# Minibinder substitutions against chloramphenicol O-acetyltransferase type A

The target is chloramphenicol O-acetyltransferase type A from Bacteroidota.

Target sequence: MKKISFEDPHRRLHFDFFRNMDSPHFGITADVDITIFLDCVRRSPGLRFTPAIVYLITQTALEISPFCWRIRGEEVVAHDNLKPSFTVPTAASSVFSFCTVPYLQDPTDFHTLAEETIEAMKENPSFEDEPGADDYLFLSAFPWASFTSITHAMNHSPADSIPRITWGKYYKRDQKVFLPLGVQAHHALVDGSDIGRYYQLLEQKLKDSENIFDKFL

Starting minibinder: MLTAEEKLAEFLAEVREGAGTPEMRLGRAVAERLARQWDPSGEADADIFVAYLGDVFDDDDAAAFLRHRFGASPEEIEGVLALIREARRR

The predicted pose of the binder on its target:
Amino acid sequence: MKKISFEDPHRRLHFDFFRNMDSPHFGITADVDITIFLDCVRRSPGLRFTPAIVYLITQTALEISPFCWRIRGEEVVAHDNLKPSFTVPTAASSVFSFCTVPYLQDPTDFHTLAEETIEAMKENPSFEDEPGADDYLFLSAFPWASFTSITHAMNHSPADSIPRITWGKYYKRDQKVFLPLGVQAHHALVDGSDIGRYYQLLEQKLKDSENIFDKFL
Amino acid sequence: MLTAEEKLAEFLAEVREGAGTPEMRLGRAVAERLARQWDPSGEADADIFVAYLGDVFDDDDAAAFLRHRFGASPEEIEGVLALIREARRR
Repeated sequence: MKKISFEDPHRRLHFDFFRNMDSPHFGITADVDITIFLDCVRRSPGLRFTPAIVYLITQTALEISPFCWRIRGEEVVAHDNLKPSFTVPTAASSVFSFCTVPYLQDPTDFHTLAEETIEAMKENPSFEDEPGADDYLFLSAFPWASFTSITHAMNHSPADSIPRITWGKYYKRDQKVFLPLGVQAHHALVDGSDIGRYYQLLEQKLKDSENIFDKFL
Repeated sequence: MLTAEEKLAEFLAEVREGAGTPEMRLGRAVAERLARQWDPSGEADADIFVAYLGDVFDDDDAAAFLRHRFGASPEEIEGVLALIREARRR
């Protein structure tokens, strides 16, 4: 973890302008093409959808520096790694529970850890988060709809700087499969061009799934 | 060679015609009913619904989704899971 200073005066003005807004978060919702990714999941008995999509979503965020930045009072810090915290259904209740798994660069290691963590959470739904930690990436599944727009509950006093990413119900169109994806972030840290690059890079990784998950194939 | 979707559609057609266990036949009927609730546009049928559950959920997760979203009974859930398991085997 390191401190970020905005040496460019214009970048500092941008930061100050947005961090002082009452509602500094913004969101973009768009589809991503998961045709190749879904084919990999279907052909690979050991490759499950949720660990696999969480891996790619998190890896993409790690490759775009502003997604790793967090506001701490008057400072901005950059994390070297992130902990995706994502929703899973459980038998215990009618609402999803949360599963937190630190990102691991090797997709097989991450997938194994994610599956173990999900199973442990289902057997004992009690889990503990580190109080005051902000190295999360908050992820959700929304399997009920192919949404065209989504917003997330976020703290505003102080304004939460942890990005939220939600995927929806995939759907078919013209022999391709599309996944709705909502991205919401703090505008003092993340600009529209960063989210645009996020979608482009994530879709590149989704289309490269055969190479990324080759050990599962 | 049949795609995964074509194999599933063929399997579910066989079950409609009386193939499989009584559990699978119940699961087929349940999937047809729930697909209409899940996608009222009519673009998703039972085949797409079963594929979706098998793609995105492990068995426990699919069971929880069926129970909490649709109020499916334990018997109905096991019927749908039986379809998912057999489809994966093929």

All structures and all gains or losses in binding described here are computed predictions, with no measurement to confirm them.

## Trial 1: H68N

H68N, in binder helix 4, scores about level with the starting design, which remains the reference, the best design so far. The histidine only grazes target T90, A91, S93 and S94, whereas asparagine hydrogen bonds to the backbone of T90 and S93 and rests against S94. Elsewhere, target K169 gains a salt bridge with binder D39 and loses a backbone hydrogen bond with binder W38. These changes add up to no clear benefit.

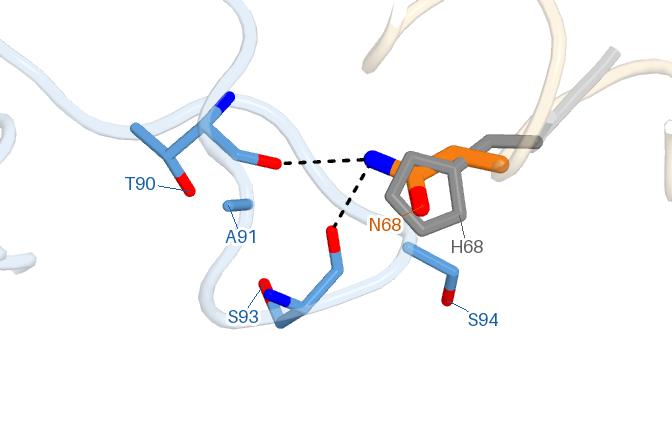
H68N, with the old side chain in gray, the new one in orange and target T90, A91, S93 and S94 in blue. These views use one predicted model apiece and draw its polar contacts as dashes; the text follows the consensus of the predictions, so the two can differ.

## Trial 2: F57L

Predicted affinity is far lower with F57L, in the loop between binder helices 3 and 4. The phenylalanine lies against target P89 and P143 and makes a backbone hydrogen bond to target R48. The leucine variant cannot be placed reliably on the target and is dropped. Aromatic rings stack well on prolines, which may be what leucine cannot replace.

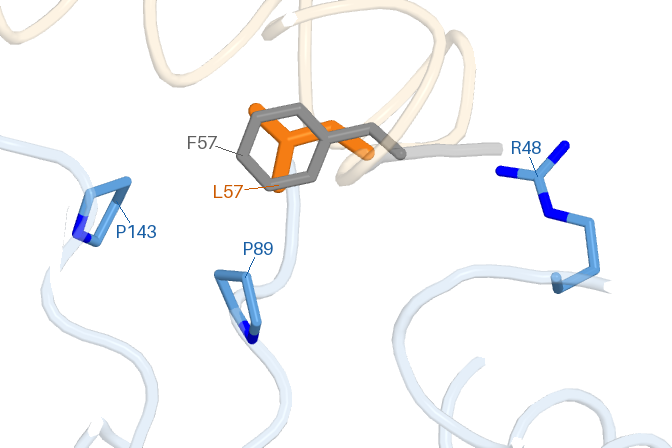
F57L beside target R48, P89 and P143.

## Trial 3: A64L

A64L, in binder helix 4, is predicted to be harmless but brings no gain, so the reference stands. Alanine just reaches target T90 and A91, while leucine sits against these residues and P89. There appears to be room for a larger side chain, but little reward for filling it.

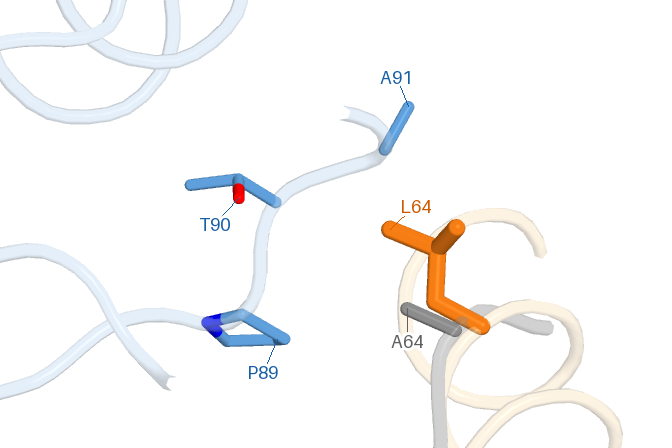
A64L with target P89, T90 and A91.

## Trial 4: G54P

G54P, in binder helix 3, underperforms the reference in silico and is not kept. Glycine makes a backbone hydrogen bond to target R48, and the proline variant has no dependable modelled complex to compare. Proline lacks an amide hydrogen and restricts the backbone, so it may distort the helix where that bond forms.

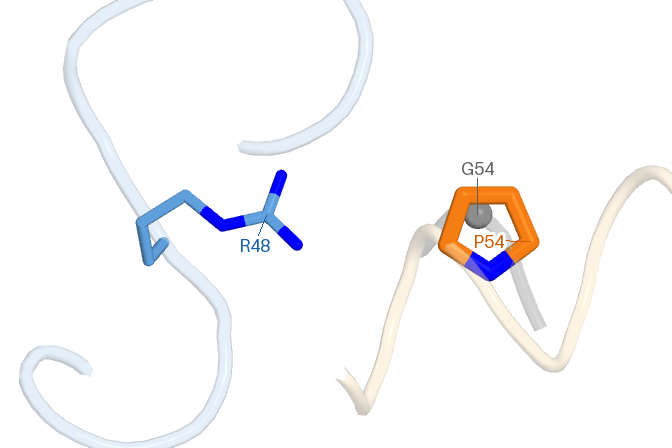
G54P near target R48.

## Trial 5: H68F

With H68F, predicted affinity is essentially unchanged, and histidine stays. Phenylalanine turns light contact with the target loop into closer packing against S93 and S94. However, hydrogen bonds are lost between binder W38 and target K169 and between binder R67 and the backbone of target A91, perhaps offsetting that packing.

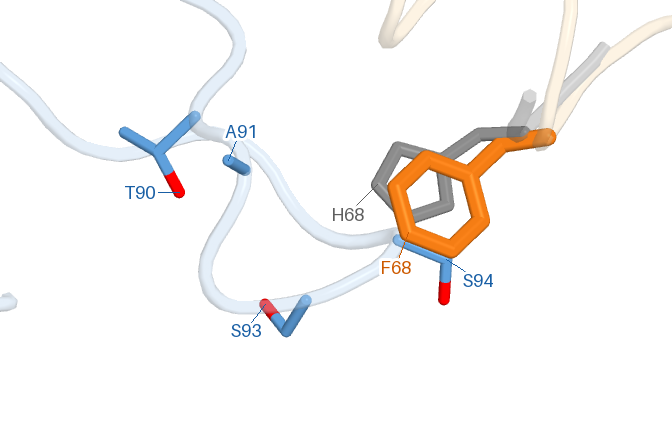
H68F alongside target T90, A91, S93 and S94.

## Trial 6: A51Y

The A51Y variant, altered in helix 3, is expected to be a weaker binder and is set aside. Alanine sits at the edge of contact with target R42 and Y170. With tyrosine, the binder's placement becomes uncertain. A bulky, rigid ring may not fit here, though there are no reliable contacts to confirm this.

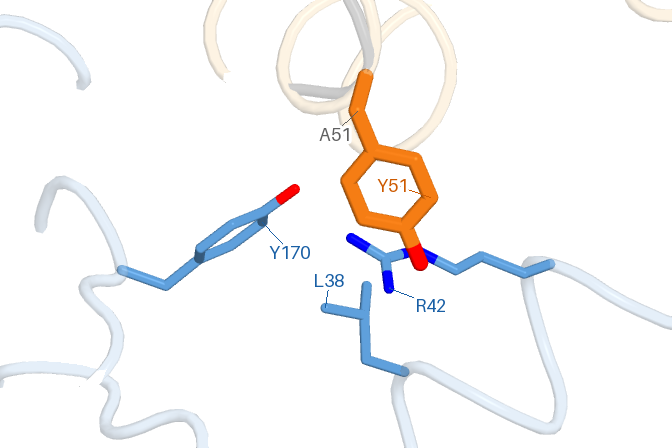
The A51Y variant laid onto the reference pose, with target L38, R42 and Y170.

## Trial 7: D61Q

D61Q, in binder helix 4, scores far above the starting design and becomes the reference. Aspartate contacts target P89 and forms a salt bridge with target K122. Glutamine keeps the P89 contact and gives up the salt bridge, so the contacts alone do not explain the gain. One possibility is that a neutral amide costs less than a carboxylate to shield from water beside the proline.

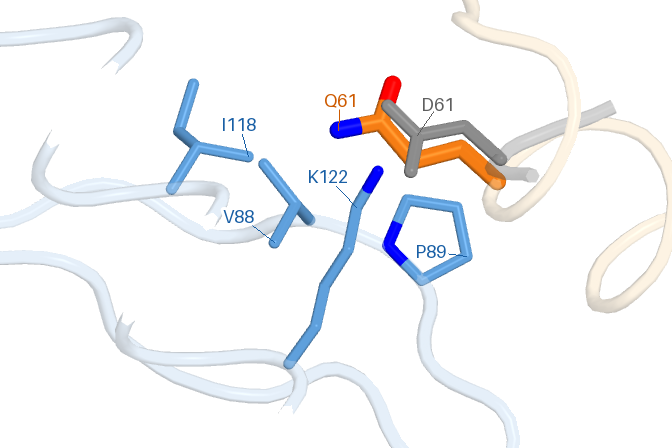
D61Q among target V88, P89, I118 and K122.

## Trial 8: F65S

F65S, in binder helix 4, is predicted to be very harmful and is not carried forward. Phenylalanine rests on target P143 and W144, while serine makes no lasting contact with the target. Binder V56, A64 and H68 also lose contacts with target Y170, P89 and S93, respectively. The ring probably both covers a hydrophobic patch and helps seat the surrounding interface.

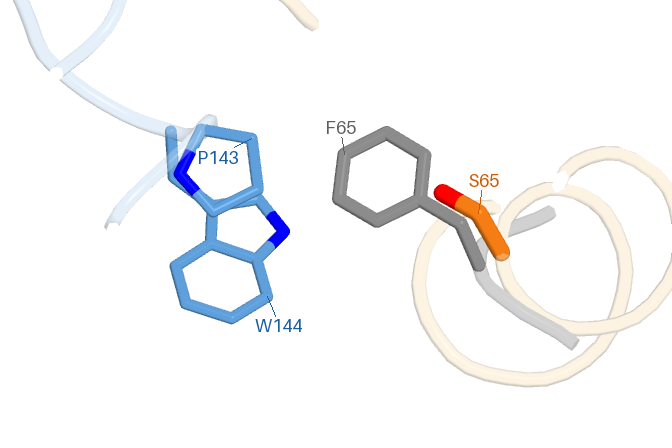
F65S facing target P143 and W144.

## Trial 9: W38K

W38K, in binder helix 2, scores below the reference, so tryptophan is retained. W38 hydrogen bonds to the backbone of target P143 and engages target K169 through packing and a backbone hydrogen bond. Lysine touches target W144 and K169 but loses those bonds. Target Y170 gains a backbone hydrogen bond with binder Y52 and loses contact with binder V56. The missing bonds at position 38 and a positive charge next to K169 could both contribute.

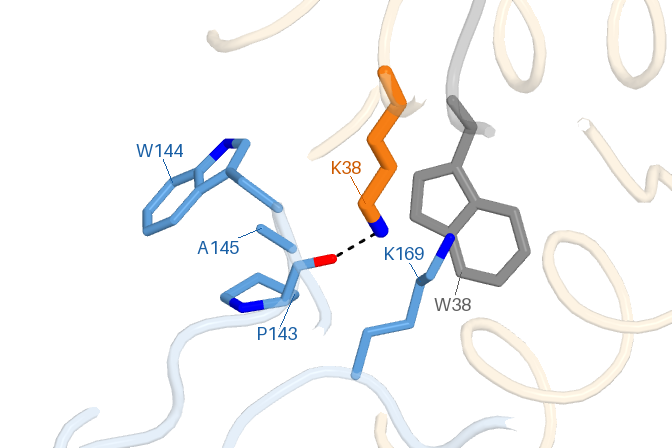
W38K with target P143, W144, A145 and K169.

## Trial 10: D39G

D39G, in the loop after binder helix 2, performs about as well as the reference in silico and is not adopted. A marginal contact with target K169 gives way to an equally marginal one with target W144. Binder P40 now meets target A145, while binder V56 leaves target Y170. The aspartate side chain seems to contribute little.

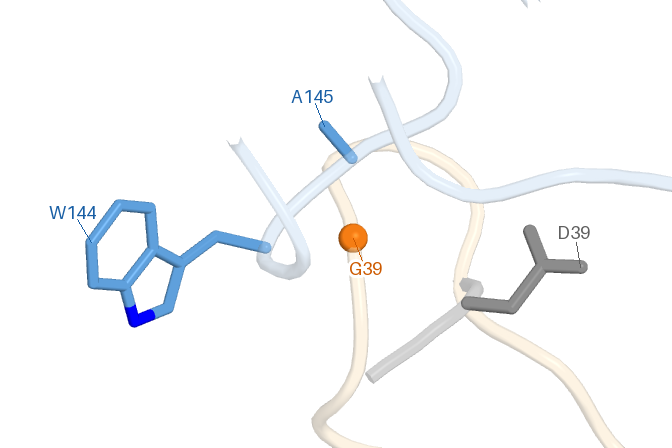
D39G near target W144 and A145, with the old binder laid onto the new pose.

## Trial 11: F57R

The F57R variant is expected to be a much weaker binder, and the reference is unchanged. Phenylalanine contacts target R48, P89 and P143, but with arginine no trustworthy binding arrangement emerges. Since leucine also fares badly, the likely requirement is the flat aromatic ring, which neither a charged nor an aliphatic side chain supplies.

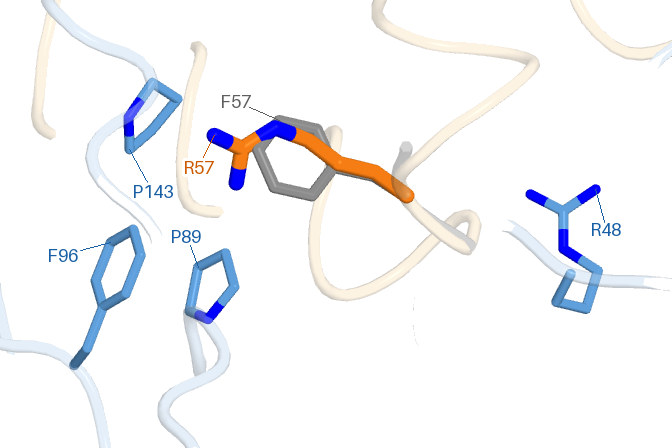
The F57R variant laid onto the reference pose, with target R48, P89, F96 and P143.

## Trial 12: D58W

Predicted affinity is lower with D58W, in the loop before binder helix 4, and the substitution is dropped. Aspartate forms a salt bridge with target K122, despite lying near the negatively charged target E119. Tryptophan instead spreads over target R48, P51, E115 and I118, and binder V56 loses contact with target Y170. The added surface apparently does not repay the loss of the aspartate.

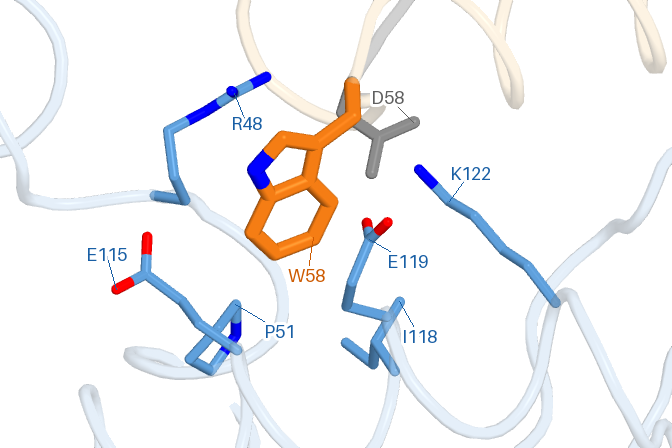
D58W amid target R48, P51, E115, I118, E119 and K122.

## Trial 13: Q61I

Q61I underperforms the reference by a wide margin in silico, so glutamine stays. Isoleucine keeps the contact with target P89 and adds one with K122, but binder F57 and A64 both come away from P89, and A64 also leaves target T90. Its branched side chain may crowd out these neighbors. Removing the original charge is evidently not enough, and glutamine's flexibility or polarity probably matters too.

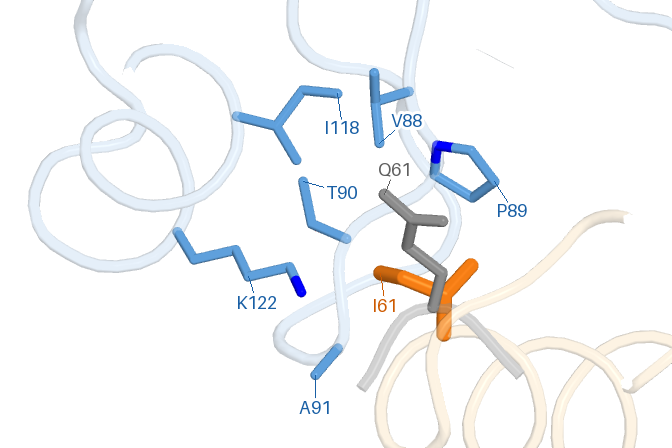
Q61I with target V88, P89, T90, A91, I118 and K122.

## Trial 14: F65H

F65H is predicted to be harmful and is not kept. Histidine still meets target P143 but no longer reaches W144, and binder A64 loses contact with target P89. A smaller, polar ring seems to do part of phenylalanine's job, consistent with a milder penalty than for serine.

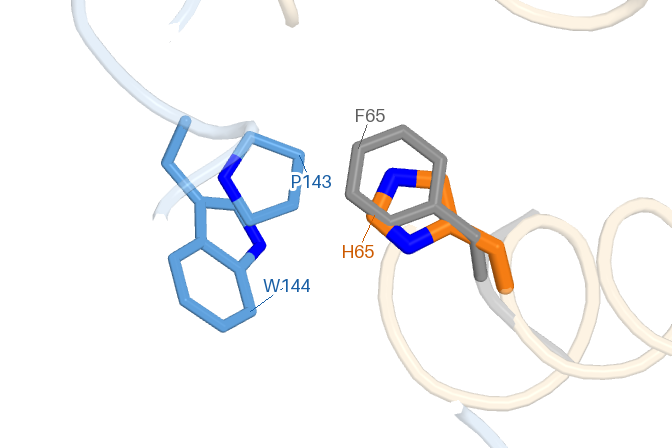
F65H beside target P143 and W144.

## Trial 15: D58L

D58L scores far below the reference and is set aside. Leucine leans on target R48 in place of the salt bridge with target K122, while binder V56 and A64 lose contact with target Y170 and P89, respectively. Both hydrophobic substitutions at this position remove the repulsion from target E119 yet fare worse, suggesting that the salt bridge outweighs it.

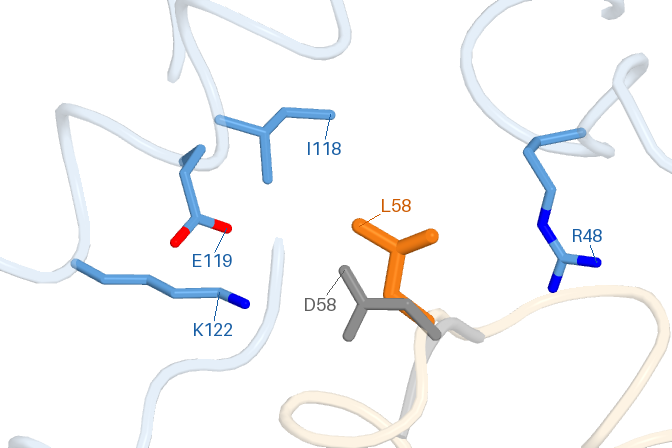
D58L near target R48, I118, E119 and K122.

## Trial 16: G54I

G54I outperforms the reference in silico and is carried forward with D61Q. Isoleucine preserves the backbone hydrogen bond to target R48 and adds no target contact, while binder A4 and V56 lose contact with target R42 and Y170, respectively. The contacts therefore leave the gain unexplained. Isoleucine may steady helix 3 better than flexible glycine, without the distortion expected from proline.

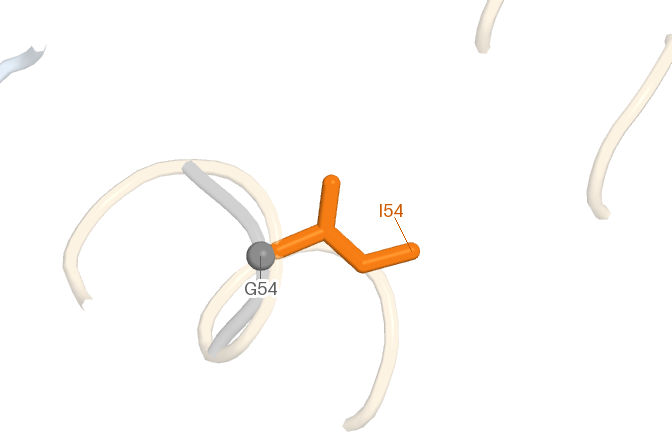
G54I, with no target residue close enough to be drawn.

## Trial 17: A51M

Predicted affinity is higher with A51M, which joins the reference. Where alanine hardly reaches target R42 and Y170, methionine lies against R42, and binder A4 and E5 gain packing with the same arginine. A flexible side chain can plausibly follow the arginine's aliphatic stem where a rigid ring cannot, although tyrosine was tried in an earlier reference.

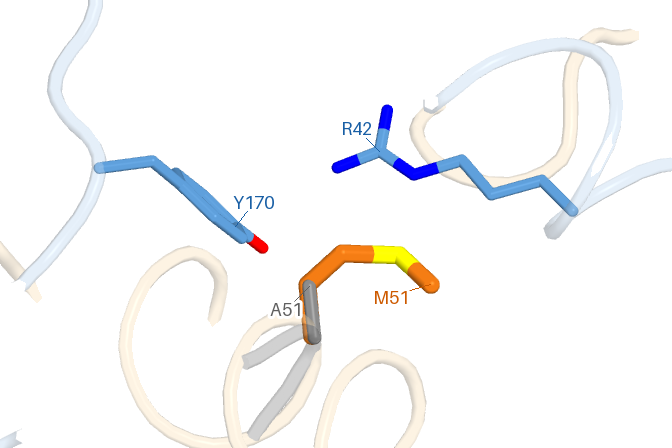
A51M with target R42 and Y170.

## Trial 18: R69S

R69S, in binder helix 4, is predicted to be helpful and is kept. Arginine rests against target W144, and serine maintains that contact while adding a hydrogen bond to it. Binder H68 shifts a hydrogen bond from the backbone of target T90 to that of A91, binder D39 loses a salt bridge with target K169, and binder D60 approaches the like-charged target E119. The bond to W144 is a plausible source of the gain, though these other shifts may also matter.

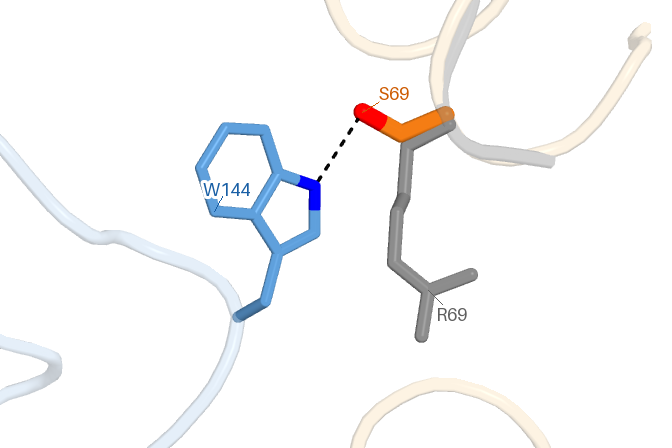
R69S next to target W144.

## The design with A51M, G54I, D61Q and R69S

The best design overall combines these four substitutions. It scores far above the starting design, and its interface is predicted with confidence.

Final sequence: MLTAEEKLAEFLAEVREGAGTPEMRLGRAVAERLARQWDPSGEADADIFVMYLIDVFDDDQAAAFLRHSFGASPEEIEGVLALIREARRR

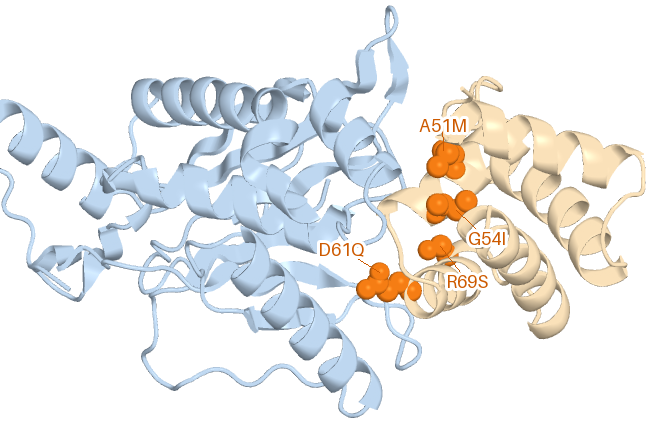
The whole final complex, with the target in pale blue, the binder in pale orange and side chains that differ from the start as orange spheres.

## What the predictions favor

The predictions favor aromatic side chains against the target's loops: binder F57 on target P89 and P143, binder F65 on target P143 and W144, and binder W38 at target P143 and K169. Around these, they prefer a neutral, flexible glutamine at binder position 61, an aspartate at 58 to pair with target K122, and a small hydrogen-bonding serine at 69.

In binder helix 3, they favor a flexible methionine at 51 against target R42, and isoleucine at 54 with the backbone bond to target R48 intact. In the modelled complex, binder E5 and D55 also form salt bridges with target R42, and binder Y52 and V56 provide packing, but no trial tests these positions. Binder positions 39, 64 and 68 tolerate the substitutions tried without benefiting from them.

The predictions disfavor replacing the aromatics at binder positions 38, 57 and 65 with smaller or more polar residues, as well as tyrosine at 51, proline at 54, hydrophobic residues at 58 and isoleucine at 61. Extra contact alone does not reliably raise predicted affinity.